Target, a STAS domain-containing protein from Pseudonocardia: MDDRDAKVVALPSLREYPGGTPLELRAVRPVPWLALLLMAGEIDLTNCFEMGSWVESHAADRVVVDLTCVELLAACGARRLAEAQETFRRRGSEMRVVVSGDPLQEQLLRVVGSFDLHGSVASACRER

Starting nanobody (VHH): EVQLVESGGGLVQAGGSLRLSCVASGITLDGNVLAWYRQPPGNERDWVATIFGDLLLYADSVKGRFTVSRDNAKNTLYLQMNSLEPEDTATYYCWDIVEDIWGQGTLVTVSS

Predicted complex (target, then binder):
């Protein structure tokens, strides 16, 4: 088990969403000032709006979006995350993103926005 | 069924130390997100410390005095409390953040 899987909260069970694309979303608050948003499965046109709205619904000084179990991130999902990051910035919050190690995912995120990318949840949560 | 049971609370003089234990059943603590909270008399629950894999996080009010740790073989979460102050008087709870399960609490009273 690599460090990403061993260091993350017990991964959410994958479940199918209406429309056949399996995406699981789970939020935990390891500490009161941090929301950890866990995602597993595929993010595409069928669910990217719901995913983005869900992300924006969380309030914390720091929001960490964990993409380590996201098997597919379509451009629409990355754009929704960029919009969420801007929303948090306006609220005085910061957003950090944990990448899966997939070079295509990381490249897409770098093209779409100025995300604070981390290789592990521990890195993204360290230092408050 | 997941259950958390705290122990180790009691009466202690200011400057003293106590170690609290939280024994889990029905869940493996390894890789989990676990926290200590405390509720001072007549107040809301306040966050104390969180252990999340190798990451240890502490409230500013306890940093340097309290240490959270985990013993996976005993399935037990610990809170070592040193240099106790009267303001640390509270009922201490452990919390499994992922399963959203709280223990019943253990009372710590710090006399001046």

The target site takes in the stretch from Lys7 to Ala10, the strand and loop from Arg26 to Trp33, and the C-terminal region from Val121 to Glu127. Residues are numbered sequentially along each chain, without an antibody numbering scheme. Every structure and binding effect here was computed, and nothing was measured.

## Design 1: Asp54→Tyr/Leu57→Gln

Both edits fell in CDR2 of the starting nanobody, which had no reliable docking position and so no contacts to assign. Together they gave a predicted loss. The variant could not be placed with confidence either, leaving no structural explanation and no way to separate the edits.

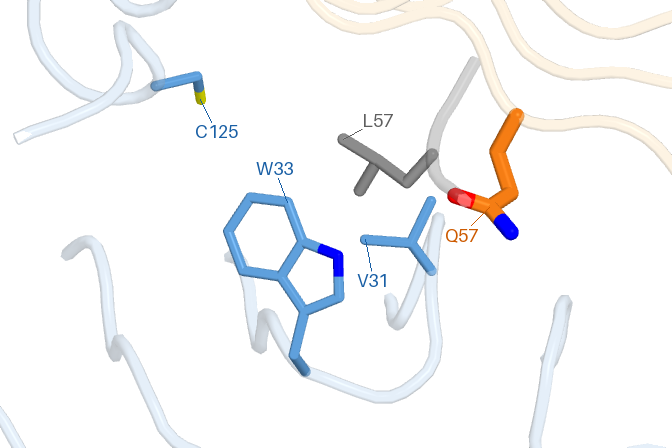
Leu57→Gln, with the old side chain in gray, the new one in orange, and target residues Val31, Trp33 and Cys125 in blue. Here and below, any dashes link polar atoms that lie close in one sampled model; some don't hold up in repeat predictions, and the text doesn't count them.

## Design 2: Phe52→Arg

Again from the starting sequence, CDR2's aromatic Phe52, whose contacts were unknown, became a positively charged arginine. The calculation disfavored it. The pose stayed uncertain, so contacts could not say why.

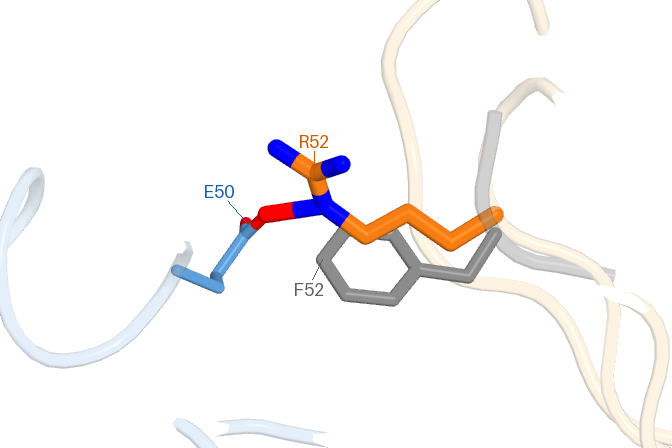
Phe52→Arg with target Glu50, the old binder laid onto the new pose.

## Design 3: Leu55→Asp

This edit put a negative charge in place of a CDR2 leucine with no established partners. Predicted affinity decreased, and still no dependable pose emerged. Losing a hydrophobic side chain may have been the cost, but that is only a guess.

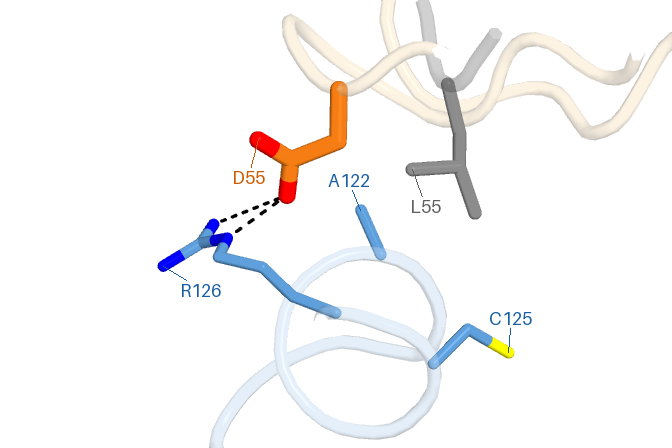
Leu55→Asp with target Ala122, Cys125 and Arg126.

## Design 4: Phe52→Met

The starting Phe52, still without assignable contacts, was changed to methionine. The result was a large predicted gain, and this became the running best.

The nanobody now had a credible pose, with Met52 resting against the target's Pro30, Val121 and Cys125, bridging the central loop and the C-terminal helix. A flexible, nonpolar chain probably suited this hydrophobic spot better than a rigid ring or a charged arginine.

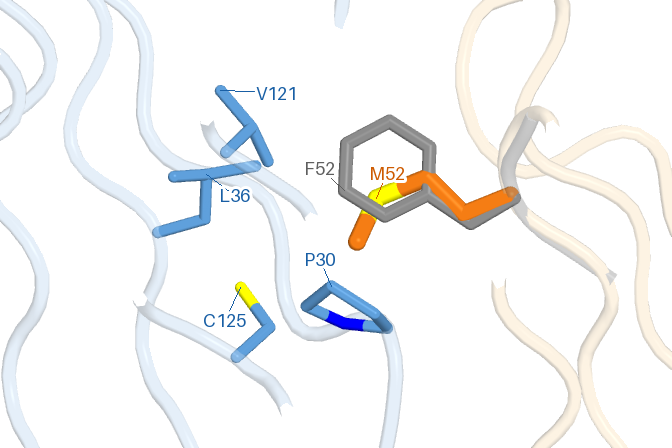
Phe52→Met with target Pro30, Leu36, Val121 and Cys125, the old binder laid onto the new pose.

## Design 5: Val33→Ile/Leu57→Phe

In the running best, CDR1's Val33 lay against target Pro30, and CDR2's Leu57 against target Val31. Enlarging both raised predicted affinity sharply, and the pair was carried forward with Met52.

Ile33 kept Pro30 and reached the target's Val8 and Val9. Phe57 kept Val31 and added the target's Trp33, Cys125 and Glu127. The pose shifted too: binder Val98 gained a backbone hydrogen bond to target Arg26, while Met52 left target Val121. Broader nonpolar coverage likely helped, though neither edit could be credited alone.

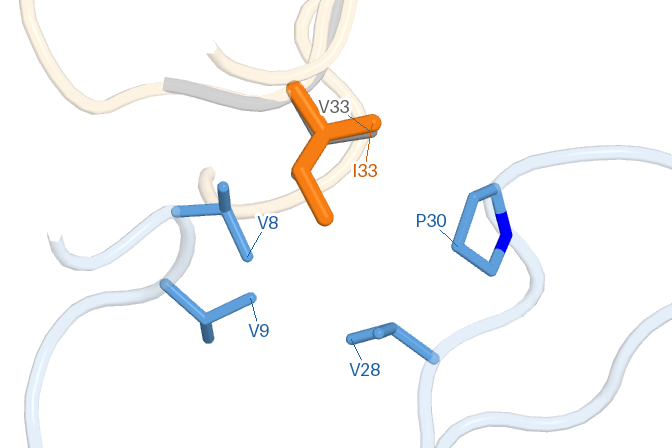
Val33→Ile with target Val8, Val9, Val28 and Pro30, the old binder laid onto the new pose.

## Design 6: Gly31→Tyr

Gly31 in CDR1 only grazed the target's Lys7, Val8 and Val9. Putting a tyrosine there left predicted affinity essentially unchanged, and the edit was not kept. Despite its size, Tyr31 merely brushed target Val8 and Ala10, suggesting an edge position where a ring found little to bury itself against.

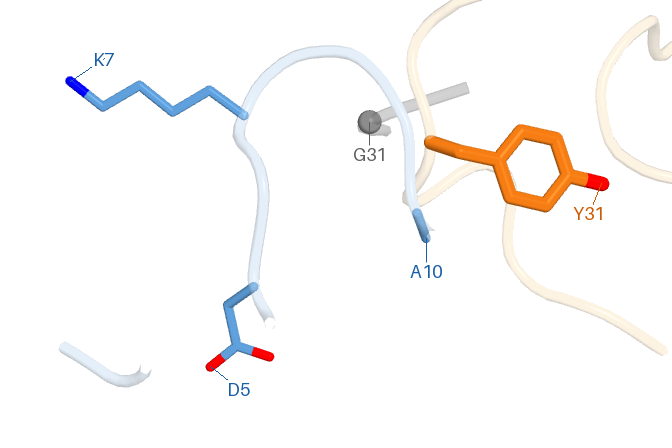
Gly31→Tyr with target Asp5, Lys7 and Ala10.

## Design 7: Ile97→Trp

CDR3's Ile97, which sat against the target's Arg29 and Pro30, was replaced with tryptophan. This was disfavored by the calculation.

The pose moved, and Trp97 met the target's Pro12, Arg26, Val28 and Leu38 instead. Binder Gly31 formed a backbone-to-backbone hydrogen bond with target Ala10. Binder Ile33 traded the target's Val8 and Val9 for Pro12 and Val28, and binder Val98 lost Val9. The bulky ring apparently forced an arrangement whose new contacts did not repay those given up.

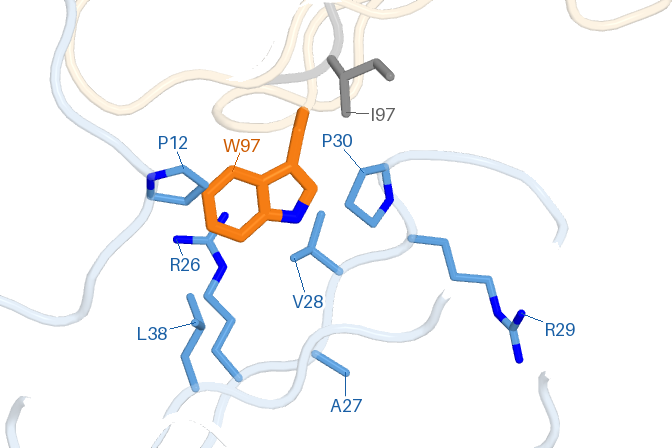
Ile97→Trp with target Pro12, Arg26, Val28, Arg29, Pro30 and Leu38.

## Design 8: Met52→Val/Val98→Leu

Met52 was by now nestled against the target's Val8, Pro30 and Cys125. Val98 in CDR3 touched target Val9 and hydrogen-bonded through its backbone to target Arg26. Shortening the first and lengthening the second produced a predicted loss.

In a shifted pose, Val52 touched the target's Val121 and Ala122, while Leu98 kept the hydrogen bond but lost Val9. Binder Ile33 came away from target Val8 and Val9, and Phe57 from target Glu127. Valine may have lacked the reach to span loop and helix, but Leu98 could also have been responsible.

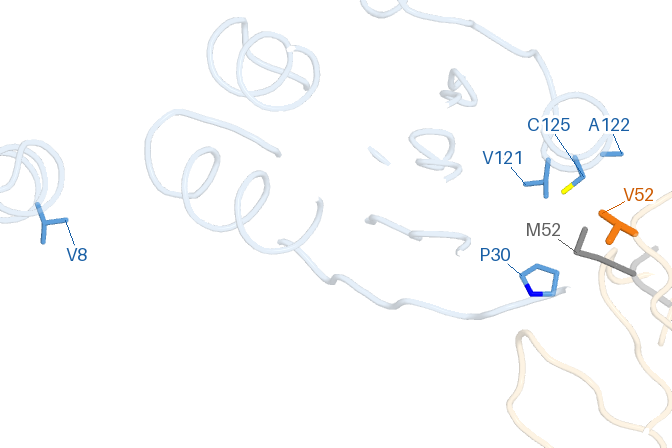
Met52→Val with target Val8, Pro30, Val121, Ala122 and Cys125.

## Design 9: Asp30→Thr

Asp30 in CDR1 had no persistent partner on the target. Exchanging it for a neutral threonine made no appreciable difference to predicted binding, so the running best stood. Thr30 found no partner either, consistent with a position outside the interface. Binder Ile33 lost touch with target Val8, at no evident cost.

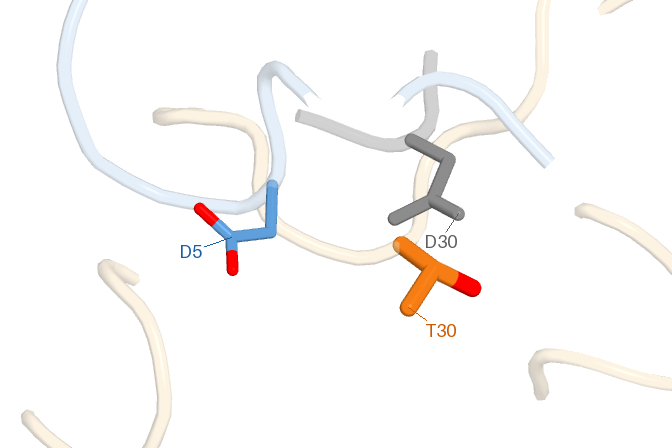
Asp30→Thr with target Asp5.

## Design 10: Thr50→Trp

Thr50 in CDR2 hydrogen-bonded to the backbone of target Pro30 and fitted against Pro30 and Val31. With tryptophan in its place, predicted affinity fell steeply.

The nanobody could no longer be docked reliably. Tryptophan lacks threonine's hydroxyl and is far larger, so a lost hydrogen bond and crowding against the target loop were both plausible causes.

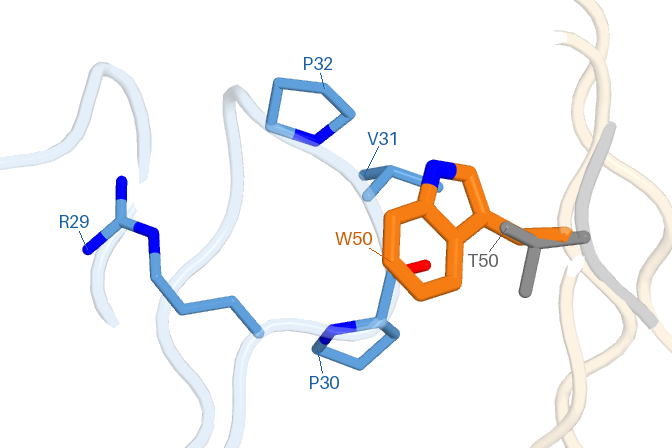
Thr50→Trp with target Arg29, Pro30, Val31 and Pro32, the variant laid onto the earlier design's pose.

## Design 11: Ile33→Val/Ile97→Val

Ile33 covered the target's Val8, Val9 and Pro30, and Ile97 its Arg29 and Pro30. Trimming a methyl group from each was about neutral in the calculation, and both isoleucines stayed.

Val33 still held Val9 and Pro30, whereas Val97 only skimmed the target's Val28, Arg29 and Pro30. Valine shares isoleucine's branching at the beta carbon, which may have preserved the fit. The result also hinted that Ile33 had been the lesser contributor in design 5, although the edit at 97 clouded that comparison.

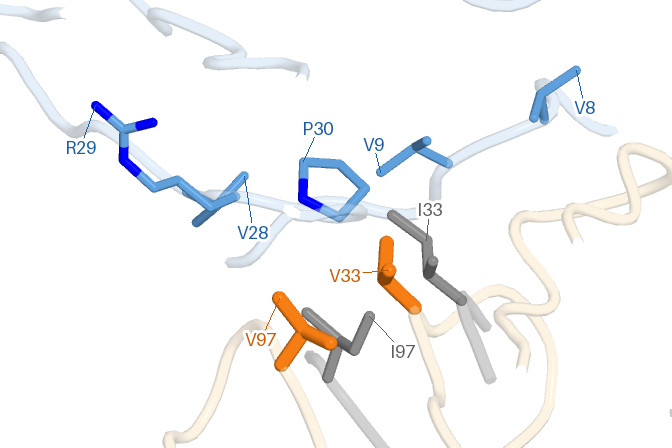
Ile33→Val/Ile97→Val with target Val8, Val9, Val28, Arg29 and Pro30.

## Design 12: Gly31→Thr/Phe57→Leu

Gly31 lightly touched the target's Lys7, Val8 and Val9, while Phe57 spread across its Val31, Trp33, Cys125 and Glu127. Changing the glycine to threonine and restoring the original leucine decreased predicted affinity.

Thr31 made no lasting contact, and Leu57 retained only target Val31. Since binder position 31 had tolerated tyrosine, removing the Phe57 ring was the likelier cause, though it was not tested alone.

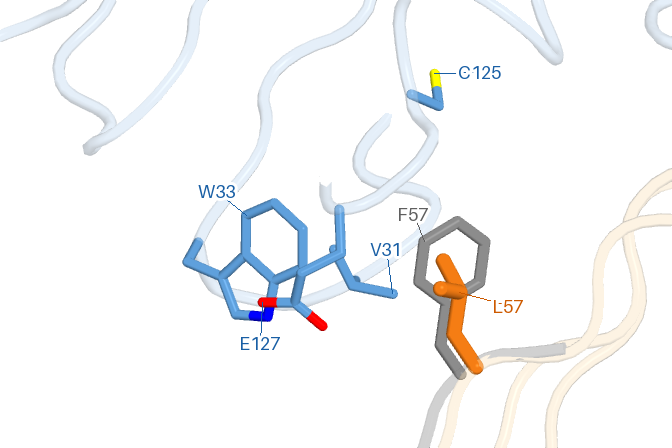
Phe57→Leu with target Val31, Trp33, Cys125 and Glu127.

## Design 13: Ile97→Leu

This edit swapped Ile97, lying on the target's Arg29 and Pro30, for its isomer leucine. A large predicted loss followed.

Leu97 kept only Pro30, a change too modest to explain so big a drop. With valine tolerated in design 11 and tryptophan disfavored, the position seemed to need a compact, beta-branched shape. Leucine branches one carbon farther out, which may have altered the packing or the CDR3 backbone.

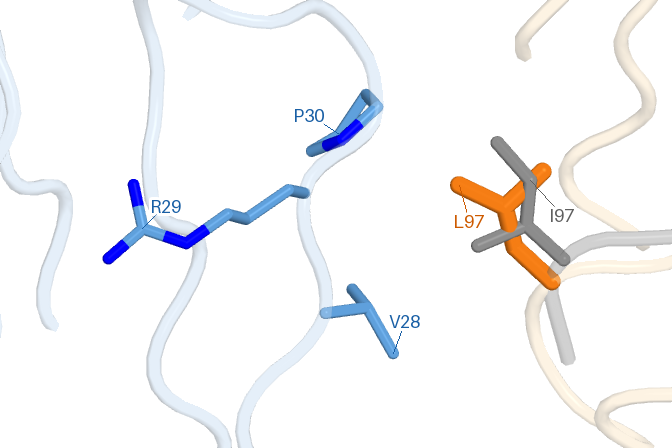
Ile97→Leu with target Val28, Arg29 and Pro30.

## Design 14: Val98→Thr

Val98 leaned on target Val9 and made the backbone hydrogen bond to target Arg26. Threonine, similar in shape but with a hydroxyl replacing a methyl, gave a predicted gain and joined the running best.

Thr98 kept the hydrogen bond, lost the Val9 contact and added nothing new, so the contacts did not account for the gain. Perhaps a partly exposed position was better served by a small polar side chain.

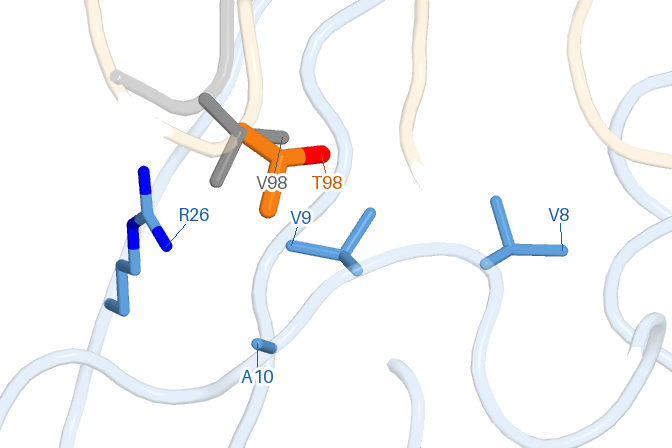
Val98→Thr with target Val8, Val9, Ala10 and Arg26.

## Design 15: Thr50→Ile

Thr50, still hydrogen-bonded to the target's Pro30 backbone and tucked against Pro30 and Val31, was changed to isoleucine. The calculation strongly disfavored this, and the pose became unreliable.

Isoleucine keeps the beta branch and is much smaller than tryptophan, yet it fared similarly. Both replacements removed the hydroxyl, pointing to that hydrogen bond as an anchor. Both also added bulk, so a size limit remained possible.

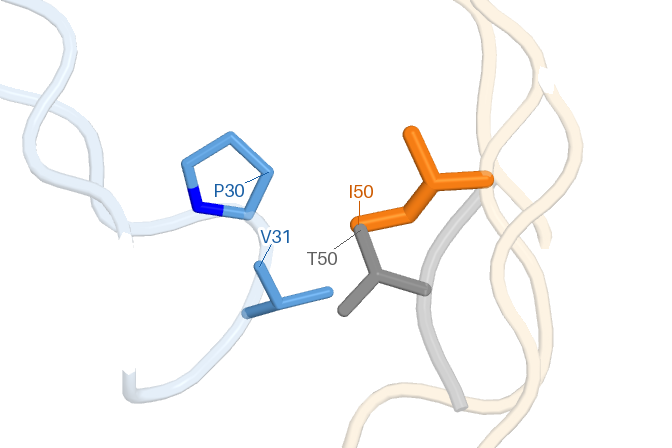
Thr50→Ile with target Pro30 and Val31.

## Design 16: Asp30→Glu

Binder Asp30, still without a regular target contact, was lengthened to glutamate. Predicted affinity held about level, and the edit was not adopted. Like threonine before it, Glu30 did not engage the target. A salt bridge between framework Lys63 and target Glu127 disappeared, suggesting that this pairing contributed little.

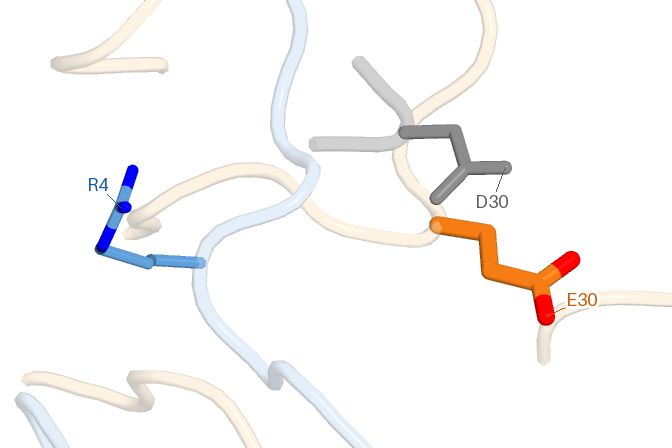
Asp30→Glu with target Arg4.

## Design 17: Ile97→Asp

In the running best, Ile97 now rested on the target's Val28 and Pro30. Replacing it with aspartate caused a large decrease in predicted affinity.

Asp97 formed a salt bridge with target Arg26 and still touched Val28, but it lost Pro30, and binder Thr98 lost its backbone hydrogen bond to Arg26. The charge pair probably could not compensate for those losses or for stripping water from a carboxylate beside nonpolar residues. Aspartate also lacks the beta branch shared by isoleucine and valine.

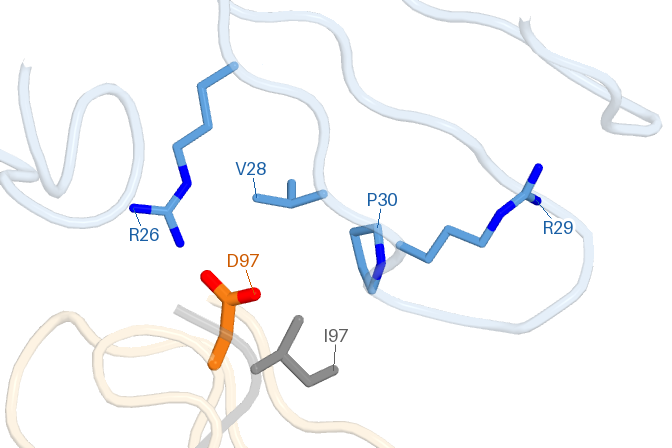
Ile97→Asp with target Arg26, Val28, Arg29 and Pro30.

## The overall best design

Design 14 was the best overall, carrying Val33→Ile/Phe52→Met/Leu57→Phe/Val98→Thr. It showed a large predicted gain over the start and had a confidently modelled interface.

Final sequence: EVQLVESGGGLVQAGGSLRLSCVASGITLDGNILAWYRQPPGNERDWVATIMGDLLFYADSVKGRFTVSRDNAKNTLYLQMNSLEPEDTATYYCWDITEDIWGQGTLVTVSS

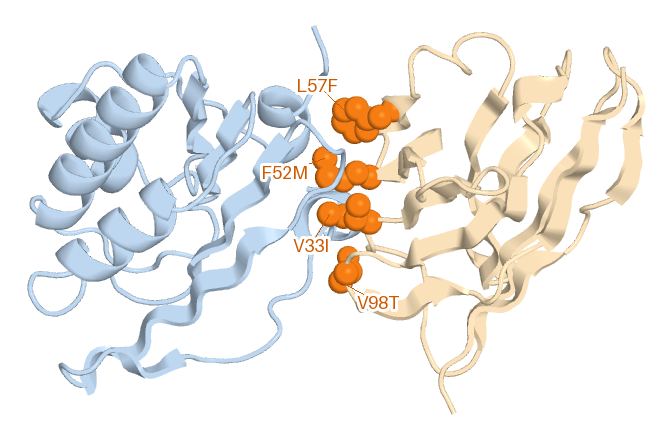
The whole final complex, with the target in pale blue, the binder in pale orange, and side chains that differ from the start as orange spheres.

## What this target wants from a binder

The predictions favor a mostly hydrophobic grip around target Pro30, which binder Ile33, Thr50, Met52 and Ile97 all touched. At binder position 50 they favor threonine, small and able to hydrogen-bond to the Pro30 backbone. At 52 they favor a long, flexible, nonpolar methionine reaching the target's Val8, Pro30 and Cys125. Position 97 did best with a beta-branched hydrophobic residue, and either isoleucine or valine appeared acceptable at 33.

Around that core, the calculations support an aromatic Phe57 over the target's Val31, Trp33, Cys125 and Glu127, though this rests on paired edits. They also favor threonine at 98, with its backbone bonded to target Arg26. Binder Leu55 covered target Ala122 and Cys125, and framework Trp47, never varied, covered target Val31 and Pro32.

The edits to avoid, by these predictions, are larger residues without the hydroxyl at binder position 50, leucine or tryptophan at 97, and the charges tried at the hydrophobic positions: Arg52, Asp55 and Asp97. Binder positions 30 and 31 offered little, and salt bridges were a poor guide to predicted affinity compared with a close nonpolar fit and hydrogen bonds involving the backbone.